# Editing an antibody Fv against ThiS

An isoleucine on a strand of the target lay at the heart of the site, with aliphatic, aromatic and charged antibody side chains resting against it. The target was the sulfur carrier protein ThiS from Verrucomicrobiota.

Target sequence: MSIQLNGKPHPLTAPITLSALLESLGLGGKPVVAELNGQPVLPRNFPSSQIQPGDSLEIITLAAGG

Starting Fv: VH: QVQLQESGPGLVKPSETLSLTCTVSGGSISRGLYLWGWIRQPPGKGLEWIGSIFVVGIAHYNPSLKSRVTISVDTSKNQFSLKMNSMTAADTAVYYCARSSFVAHPSDPFRRSAYPDYWGQGTLVTVSS VL: QSALTQPPSVSGAPGQRVAISCTGSSALIGADSLFHWYQQLPRTAPKLLIYGNSKRASGVPDRFSGSQSGTSASLVITGLQPEDEADYFCQSNLPGTNVQVFGTGTKVTVL

A model of the two together, with the target as the first chain:
Amino acid sequence: MSIQLNGKPHPLTAPITLSALLESLGLGGKPVVAELNGQPVLPRNFPSSQIQPGDSLEIITLAAGG
Amino acid sequence: QVQLQESGPGLVKPSETLSLTCTVSGGSISRGLYLWGWIRQPPGKGLEWIGSIFVVGIAHYNPSLKSRVTISVDTSKNQFSLKMNSMTAADTAVYYCARSSFVAHPSDPFRRSAYPDYWGQGTLVTVSS
Amino acid sequence: QSALTQPPSVSGAPGQRVAISCTGSSALIGADSLFHWYQQLPRTAPKLLIYGNSKRASGVPDRFSGSQSGTSASLVITGLQPEDEADYFCQSNLPGTNVQVFGTGTKVTVL
């Protein structure tokens, strides 16, 4: 089971929050913008936004990667 | 097909604030990850990027202009806007609004390069005493 | 100084090949930067020609091509046509940011 992350399969077998997903990608604490299933997600909603298997997620970092 | 149209005054007095609005049609500003931005061109000269904003409210500005520029979004009107304080004769230019898309960077899937893919027709703003 | 420098003008006869350089300042432009190109016909808005170094925008003839080497880029027009007489700008982003920078611009004259 997976999501589409920036157009590529990414393993996900159970729902998690967008904040938790970002932490797992090494992007925790980094400024990002995100779109979930075609809808931009407000940064204040990252902790409450659920990512489920089958979702489409686009992430763009706002600063040079780490 | 997305179209952009600038509106606002063509004449601004020195030291006053420029206010321009860009109306987007043929698509919703609330959908997708795009930068909505402003670029200017003094008559007979090159292009200068002013700044851009994501619909969620995150904005980026040209460092040389940052102290006097604000870009904002009004999703209910499908518009975004530019305010530029303390205008001088050097600010006389054609002002374009633009949408920027992203192309993926081959070395990092989360890094993308922004490029304006749709432009408004431009509006001349003259700063005259 | 400008982060992206272009020659002020280039010229060619119809049917010839012209190349426009976009020289990135190594202090400001990363070696893996992506470059984009715009055509601006007289008294009109710029139009996207090339994005991501070498990808042509929809409707752009294949006589326009782009390439990148190091911190620099090149736009090539083969089979030069009178309607190609215009200003051409390169554009990139400062590394690690969404700050967009345009090149100084090149006027192409068709002789």

All structures were models, and every effect on binding was calculated rather than measured. Antibody residues are marked heavy or light and numbered sequentially along each chain.

At the start, that isoleucine, target I60, met heavy L33, F102 and R112, and the arginine also paired with target E58. Heavy F110 lay among nonpolar side chains nearby, while CDR-H2 covered target V33, P40, L42 and L62. A script made each candidate from the working design, the best one so far, and edits were carried forward only where stated.

## Heavy F to N at position 110 and light G to Y at position 96

Predicted affinity for this double edit was far lower than for the working design. In CDR-H3, heavy F110 had contacted target L5, N6, L25, L27 and I59, while light G96 in CDR-L3 had only grazed target A63 and A64. The candidate could not be placed reliably, and the pair alone did not show which edit was responsible.

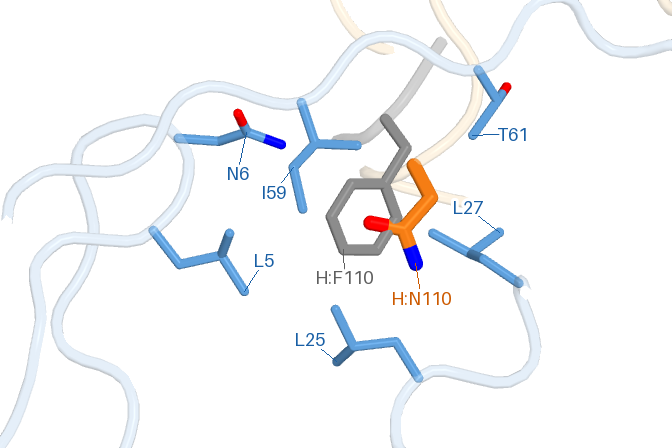
Heavy F to N at position 110, with the old side chain gray, the new one orange, and target L5, N6, L25, L27, I59 and T61 blue. Only one of the repeated predictions is pictured each time, with dashes for its possible hydrogen bonds; only those that persist from model to model count as bonds in the text.

## Heavy F to Y at position 54

With tyrosine here, the modelled interface became far weaker. Heavy F54 in CDR-H2 had rested against target V33 and L62. An added hydroxyl may be hard to accommodate between nonpolar side chains, although there was no dependable pose to confirm this.

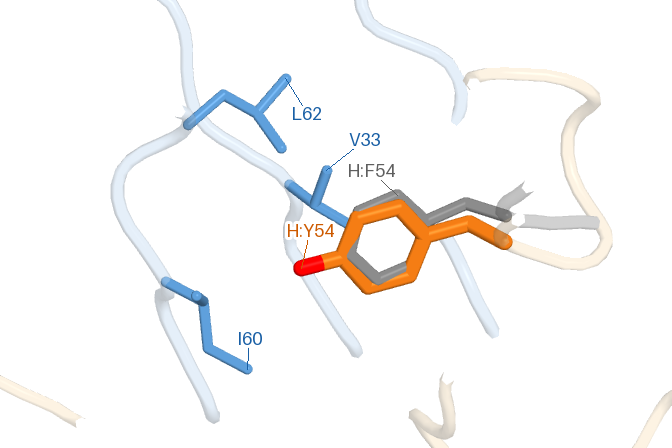
Heavy F to Y at position 54, with target V33, I60 and L62.

## Heavy F to I at position 54

Computed binding for the isoleucine candidate seemed weaker than for the working design. Its placement was also uncertain. Isoleucine kept the position nonpolar, so target V33 and L62 probably favored the shape and reach of the phenyl ring as well.

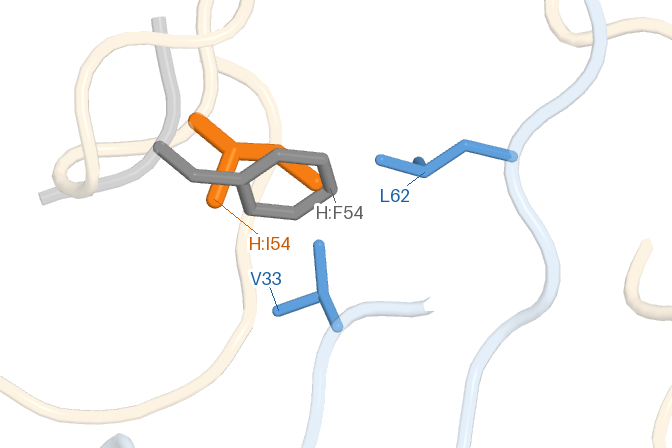
Heavy F to I at position 54, with target V33 and L62.

## Heavy H to F at position 60

This edit seemed to help predicted binding, and it entered the working design. Heavy H60 in CDR-H2 had only brushed target L62, whereas phenylalanine settled against target L62 and G66. A less polar ring plausibly suited the leucine better. Elsewhere, heavy G32 gained a hydrogen bond between its backbone and that of target G38.

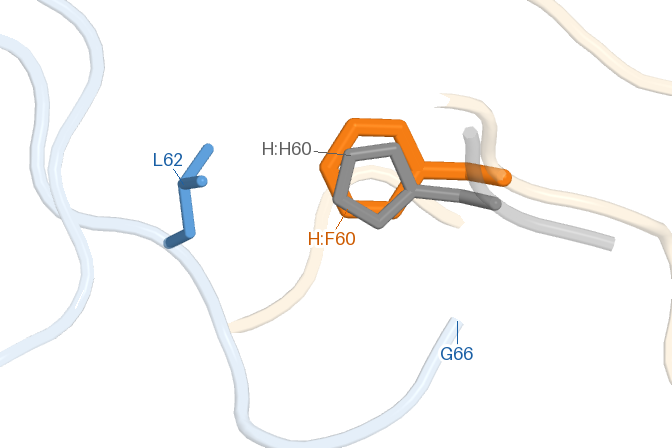
Heavy H to F at position 60, with target L62 and G66.

## Light N to D at position 98

The aspartate candidate had higher predicted affinity and became the working design. Light N98 in CDR-L3 had made only glancing contact with target L62. Aspartate lay against target A63 and hydrogen-bonded to its backbone. A carboxylate is a good acceptor for a backbone NH, which may explain the gain from a side chain of nearly the same size.

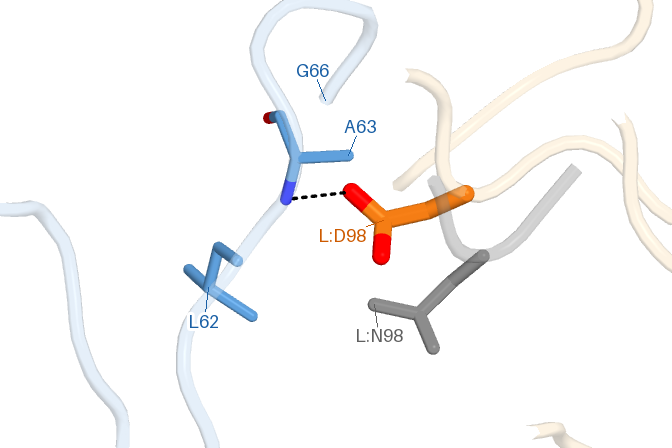
Light N to D at position 98, with target L62, A63 and G66.

## Heavy R to Q at position 31 and L to F at position 33

Under these CDR-H1 edits, the computed interface became far weaker. Heavy R31 had touched target G38, while heavy L33 had fitted among target V33, A34, E35, P40, E58 and I60. No trustworthy pose emerged. A ring may have crowded the leucine's space, but neither edit was tested alone.

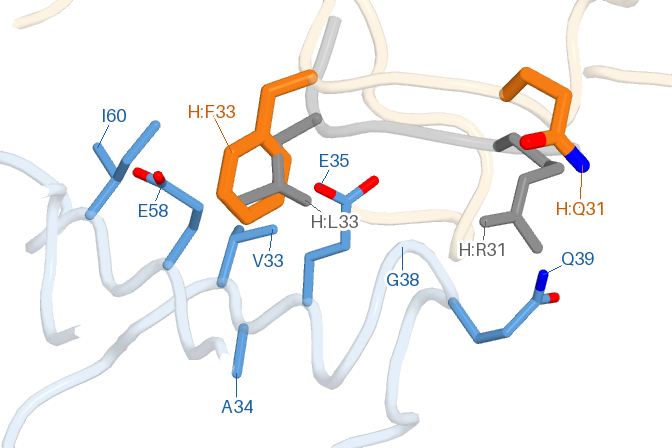
Heavy R to Q at position 31 and L to F at position 33, with target V33, A34, E35, G38, Q39, E58 and I60.

## Heavy R to Y at position 112

Predicted binding strength with tyrosine fell far below that of the working design. The new CDR-H3 side chain still met target I60 and made a hydrogen bond to target N6, but the salt bridge to target E58 was gone. Heavy G32 also lost its bond to target G38, and heavy L33 left target V33. The neutral hydrogen bond apparently could not replace the charge pair.

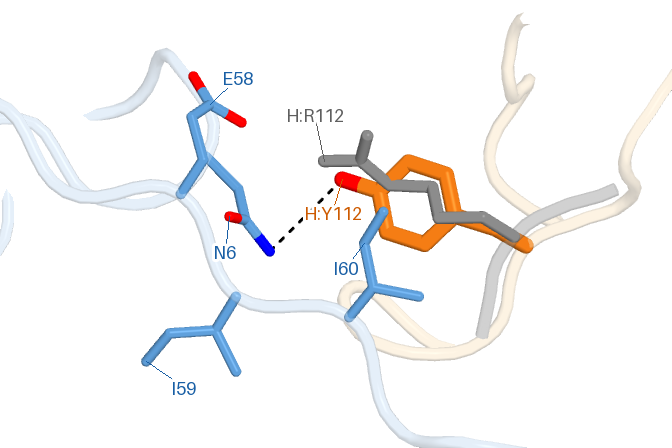
Heavy R to Y at position 112, with target N6, E58, I59 and I60.

## Heavy R to S at position 111

Serine seemed to hurt predicted binding badly. Heavy R111 in CDR-H3 had only skimmed target T61, and serine made no lasting contact, so direct contacts did not explain the size of the drop. Light D98 lost its hydrogen bond and packing with target A63, suggesting that the arginine helped position neighboring loops.

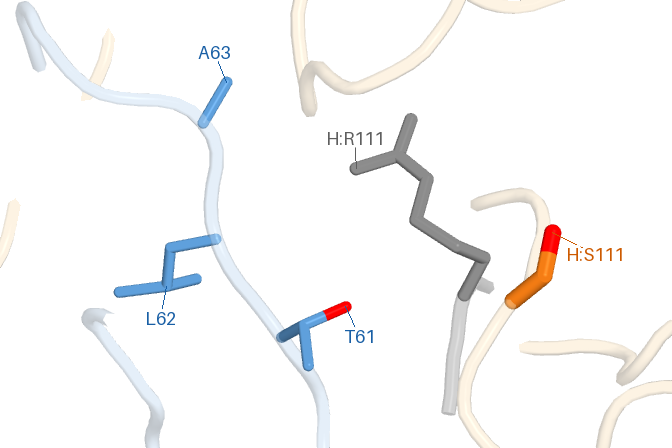
Heavy R to S at position 111, with target T61, L62 and A63.

## Heavy F to N at position 110

On its own, asparagine gave far lower modelled affinity than the working design. Phenylalanine had nestled among target L5, N6, L25, L27, I59 and T61, with its backbone hydrogen-bonded to that threonine. Asparagine held none of these contacts, probably being too small and polar for the patch. Heavy P109 and G32 lost their bonds to target N6 and G38, and heavy V56 left target P40, although heavy L33 gained target I59.

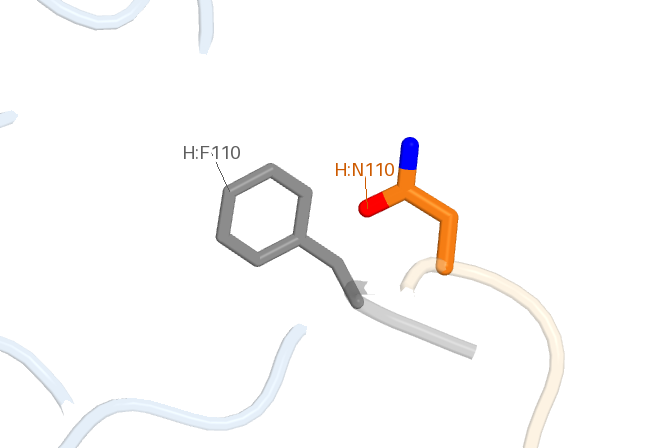
Heavy F to N at position 110, with the old binder laid onto the new pose and no target residue within drawing range.

## Heavy F to L at position 102 and R to E at position 112

With both CDR-H3 edits, the predicted interface became much weaker. Both original residues had leaned on target I60, and the candidate had no reliable pose. Glutamate would bring a negative charge toward target E58, so repulsion was a plausible cause, but the leucine's share remained unknown.

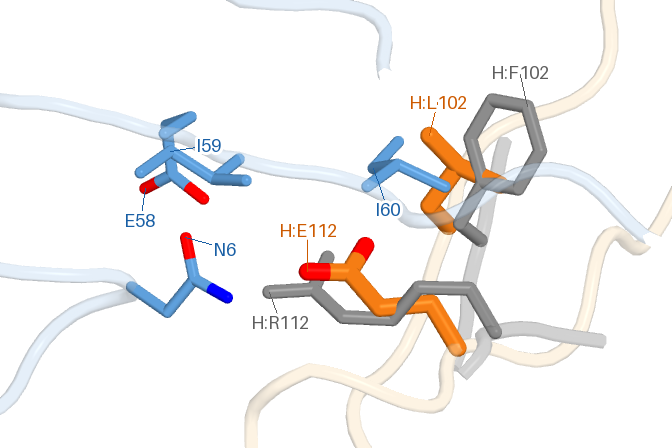
Heavy F to L at position 102 and R to E at position 112, with target N6, E58, I59 and I60.

## Heavy F to K at position 60 and R to Y at position 112

Computed binding for this pair seemed weaker than for the working design. Heavy K60 kept contact with target L62 and heavy Y112 with target I60, but the salt bridge to target E58 was again missing. The contacts did not make clear why the drop was smaller than with tyrosine alone.

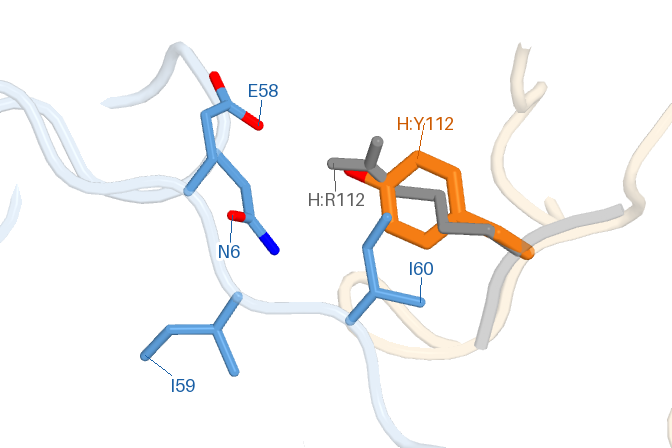
Heavy R to Y at position 112, with target N6, E58, I59 and I60.

## Heavy F to L at position 110

Leucine appeared to harm modelled binding severely. It only grazed target N6 and L27, and the backbone bonds to target T61 disappeared. Heavy G32 lost its bond to target G38, and light D98 came away from target A63. Nonpolar character alone seemed insufficient: the larger ring probably filled the patch and held the loop's backbone in place.

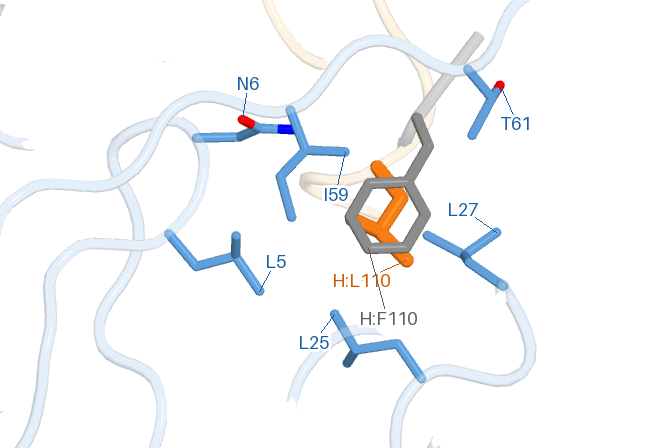
Heavy F to L at position 110, with target L5, N6, L25, L27, I59 and T61.

## Heavy F to Y at position 60

The tyrosine candidate had far lower predicted affinity than the working design. Its ring still met target L62, but heavy G32 lost its bond to target G38 and light D98 its packing against target A63. Polar lysine had carried no obvious extra cost here, so the trouble may have been the hydroxyl's placement on a rigid ring, shifting the wider fit.

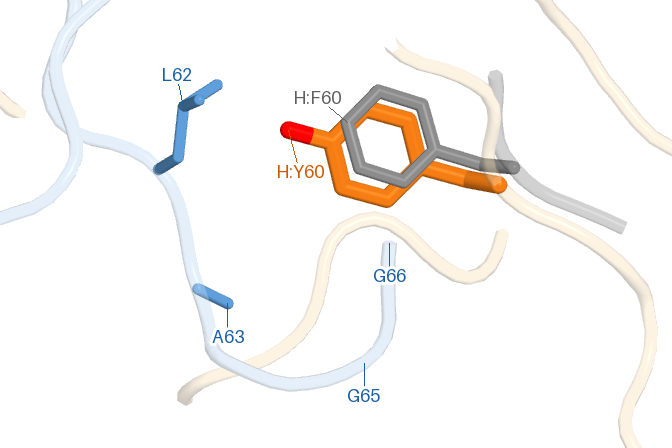
Heavy F to Y at position 60, with target L62, A63, G65 and G66.

## Heavy R to Y at position 31

Under this edit, the modelled interface became neither clearly stronger nor weaker, and arginine stayed. Tyrosine lay against target G38 just as arginine had. This CDR-H1 contact therefore did not appear to need a positive charge.

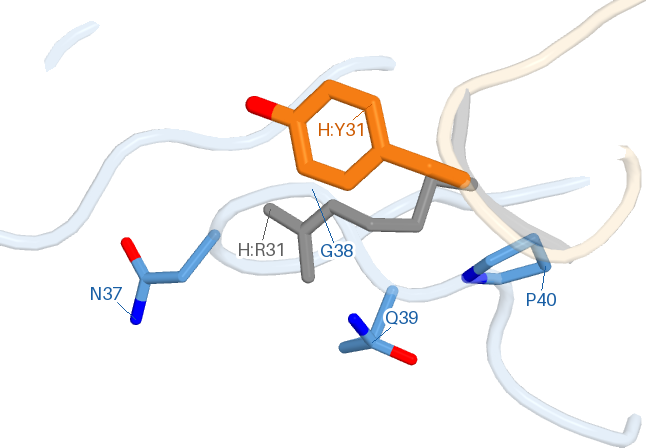
Heavy R to Y at position 31, with target N37, G38, Q39 and P40.

## Heavy R to K at position 112 and light G to H at position 96

Predicted binding for this pair seemed stronger than for the working design, and both edits were kept. Lysine preserved the salt bridge to target E58 and the contact with target I60. Light G96 had by then formed a backbone hydrogen bond with target G65, whereas histidine merely brushed target A63. These contacts offered no clear reason for the gain.

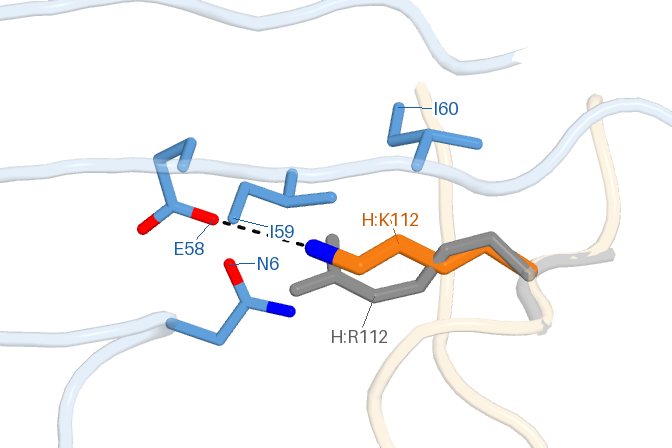
Heavy R to K at position 112, with target N6, E58, I59 and I60.

## Heavy F to H at position 102

Histidine seemed neutral for computed binding and was not adopted. It rested on target I60 as phenylalanine had, suggesting that a smaller, more polar ring could serve at this CDR-H3 position.

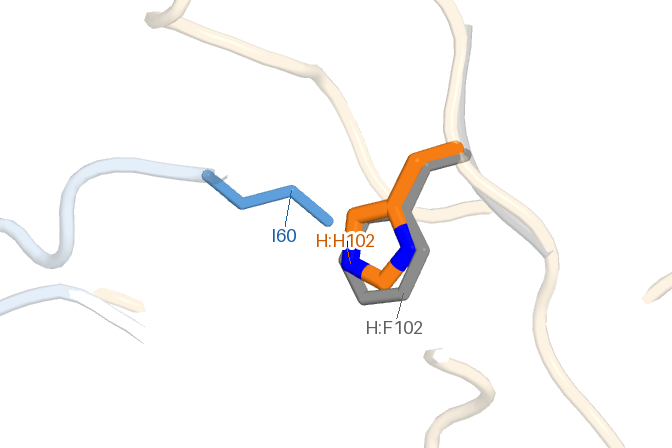
Heavy F to H at position 102, with target I60.

## Heavy F to H at position 102 and light H to G at position 96

This candidate's predicted affinity was similar to that of the working design, which was retained. Heavy H102 again met target I60, and light G96 touched target A63 as faintly as histidine had. Since restoring glycine made little difference relative to the preceding candidate, heavy K112 was the likelier source of the earlier paired gain.

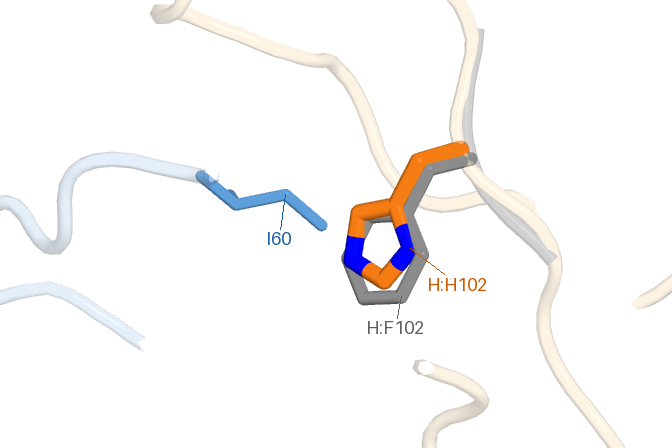
Heavy F to H at position 102, shown beside target I60.

## The final design and what the predictions favored

The best design overall carried heavy H to F at position 60, heavy R to K at position 112, light G to H at position 96 and light N to D at position 98. Its predicted binding was far better than that of the starting Fv, and its interface was modelled with confidence.

Final Fv: VH: QVQLQESGPGLVKPSETLSLTCTVSGGSISRGLYLWGWIRQPPGKGLEWIGSIFVVGIAFYNPSLKSRVTISVDTSKNQFSLKMNSMTAADTAVYYCARSSFVAHPSDPFRKSAYPDYWGQGTLVTVSS VL: QSALTQPPSVSGAPGQRVAISCTGSSALIGADSLFHWYQQLPRTAPKLLIYGNSKRASGVPDRFSGSQSGTSASLVITGLQPEDEADYFCQSNLPHTDVQVFGTGTKVTVL

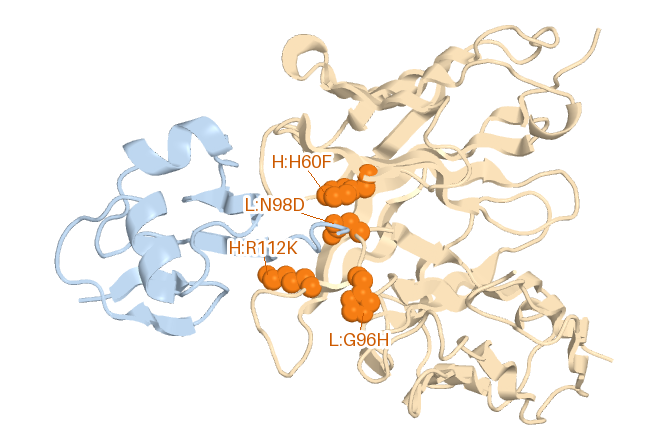
The whole final complex, with the target pale blue, the binder pale orange and the side chains that differ from the start as orange spheres.

In CDR-H3, the predictions favored phenylalanine at heavy 110, seated against target L5, L25, L27 and I59 with its backbone bonded to target T61. They also favored a positive side chain at heavy 112, probably lysine, lying across target I60 to reach E58, and arginine at heavy 111 despite its faint direct contact.

Around target L62, the preference was for plain phenyl rings at heavy 54 and 60, with aspartate at light 98 bonding to the backbone of target A63. Heavy L33 covered the strand surface, and heavy V55 and V56 covered target P40, although none was varied alone. Heavy 31 tolerated tyrosine, heavy 102 histidine, and light 96 either glycine or histidine.

The predictions argued against shrinking heavy F110 or R111, removing the positive charge at heavy 112, putting isoleucine at heavy 54, or adding a hydroxyl to the ring at heavy 54 or 60.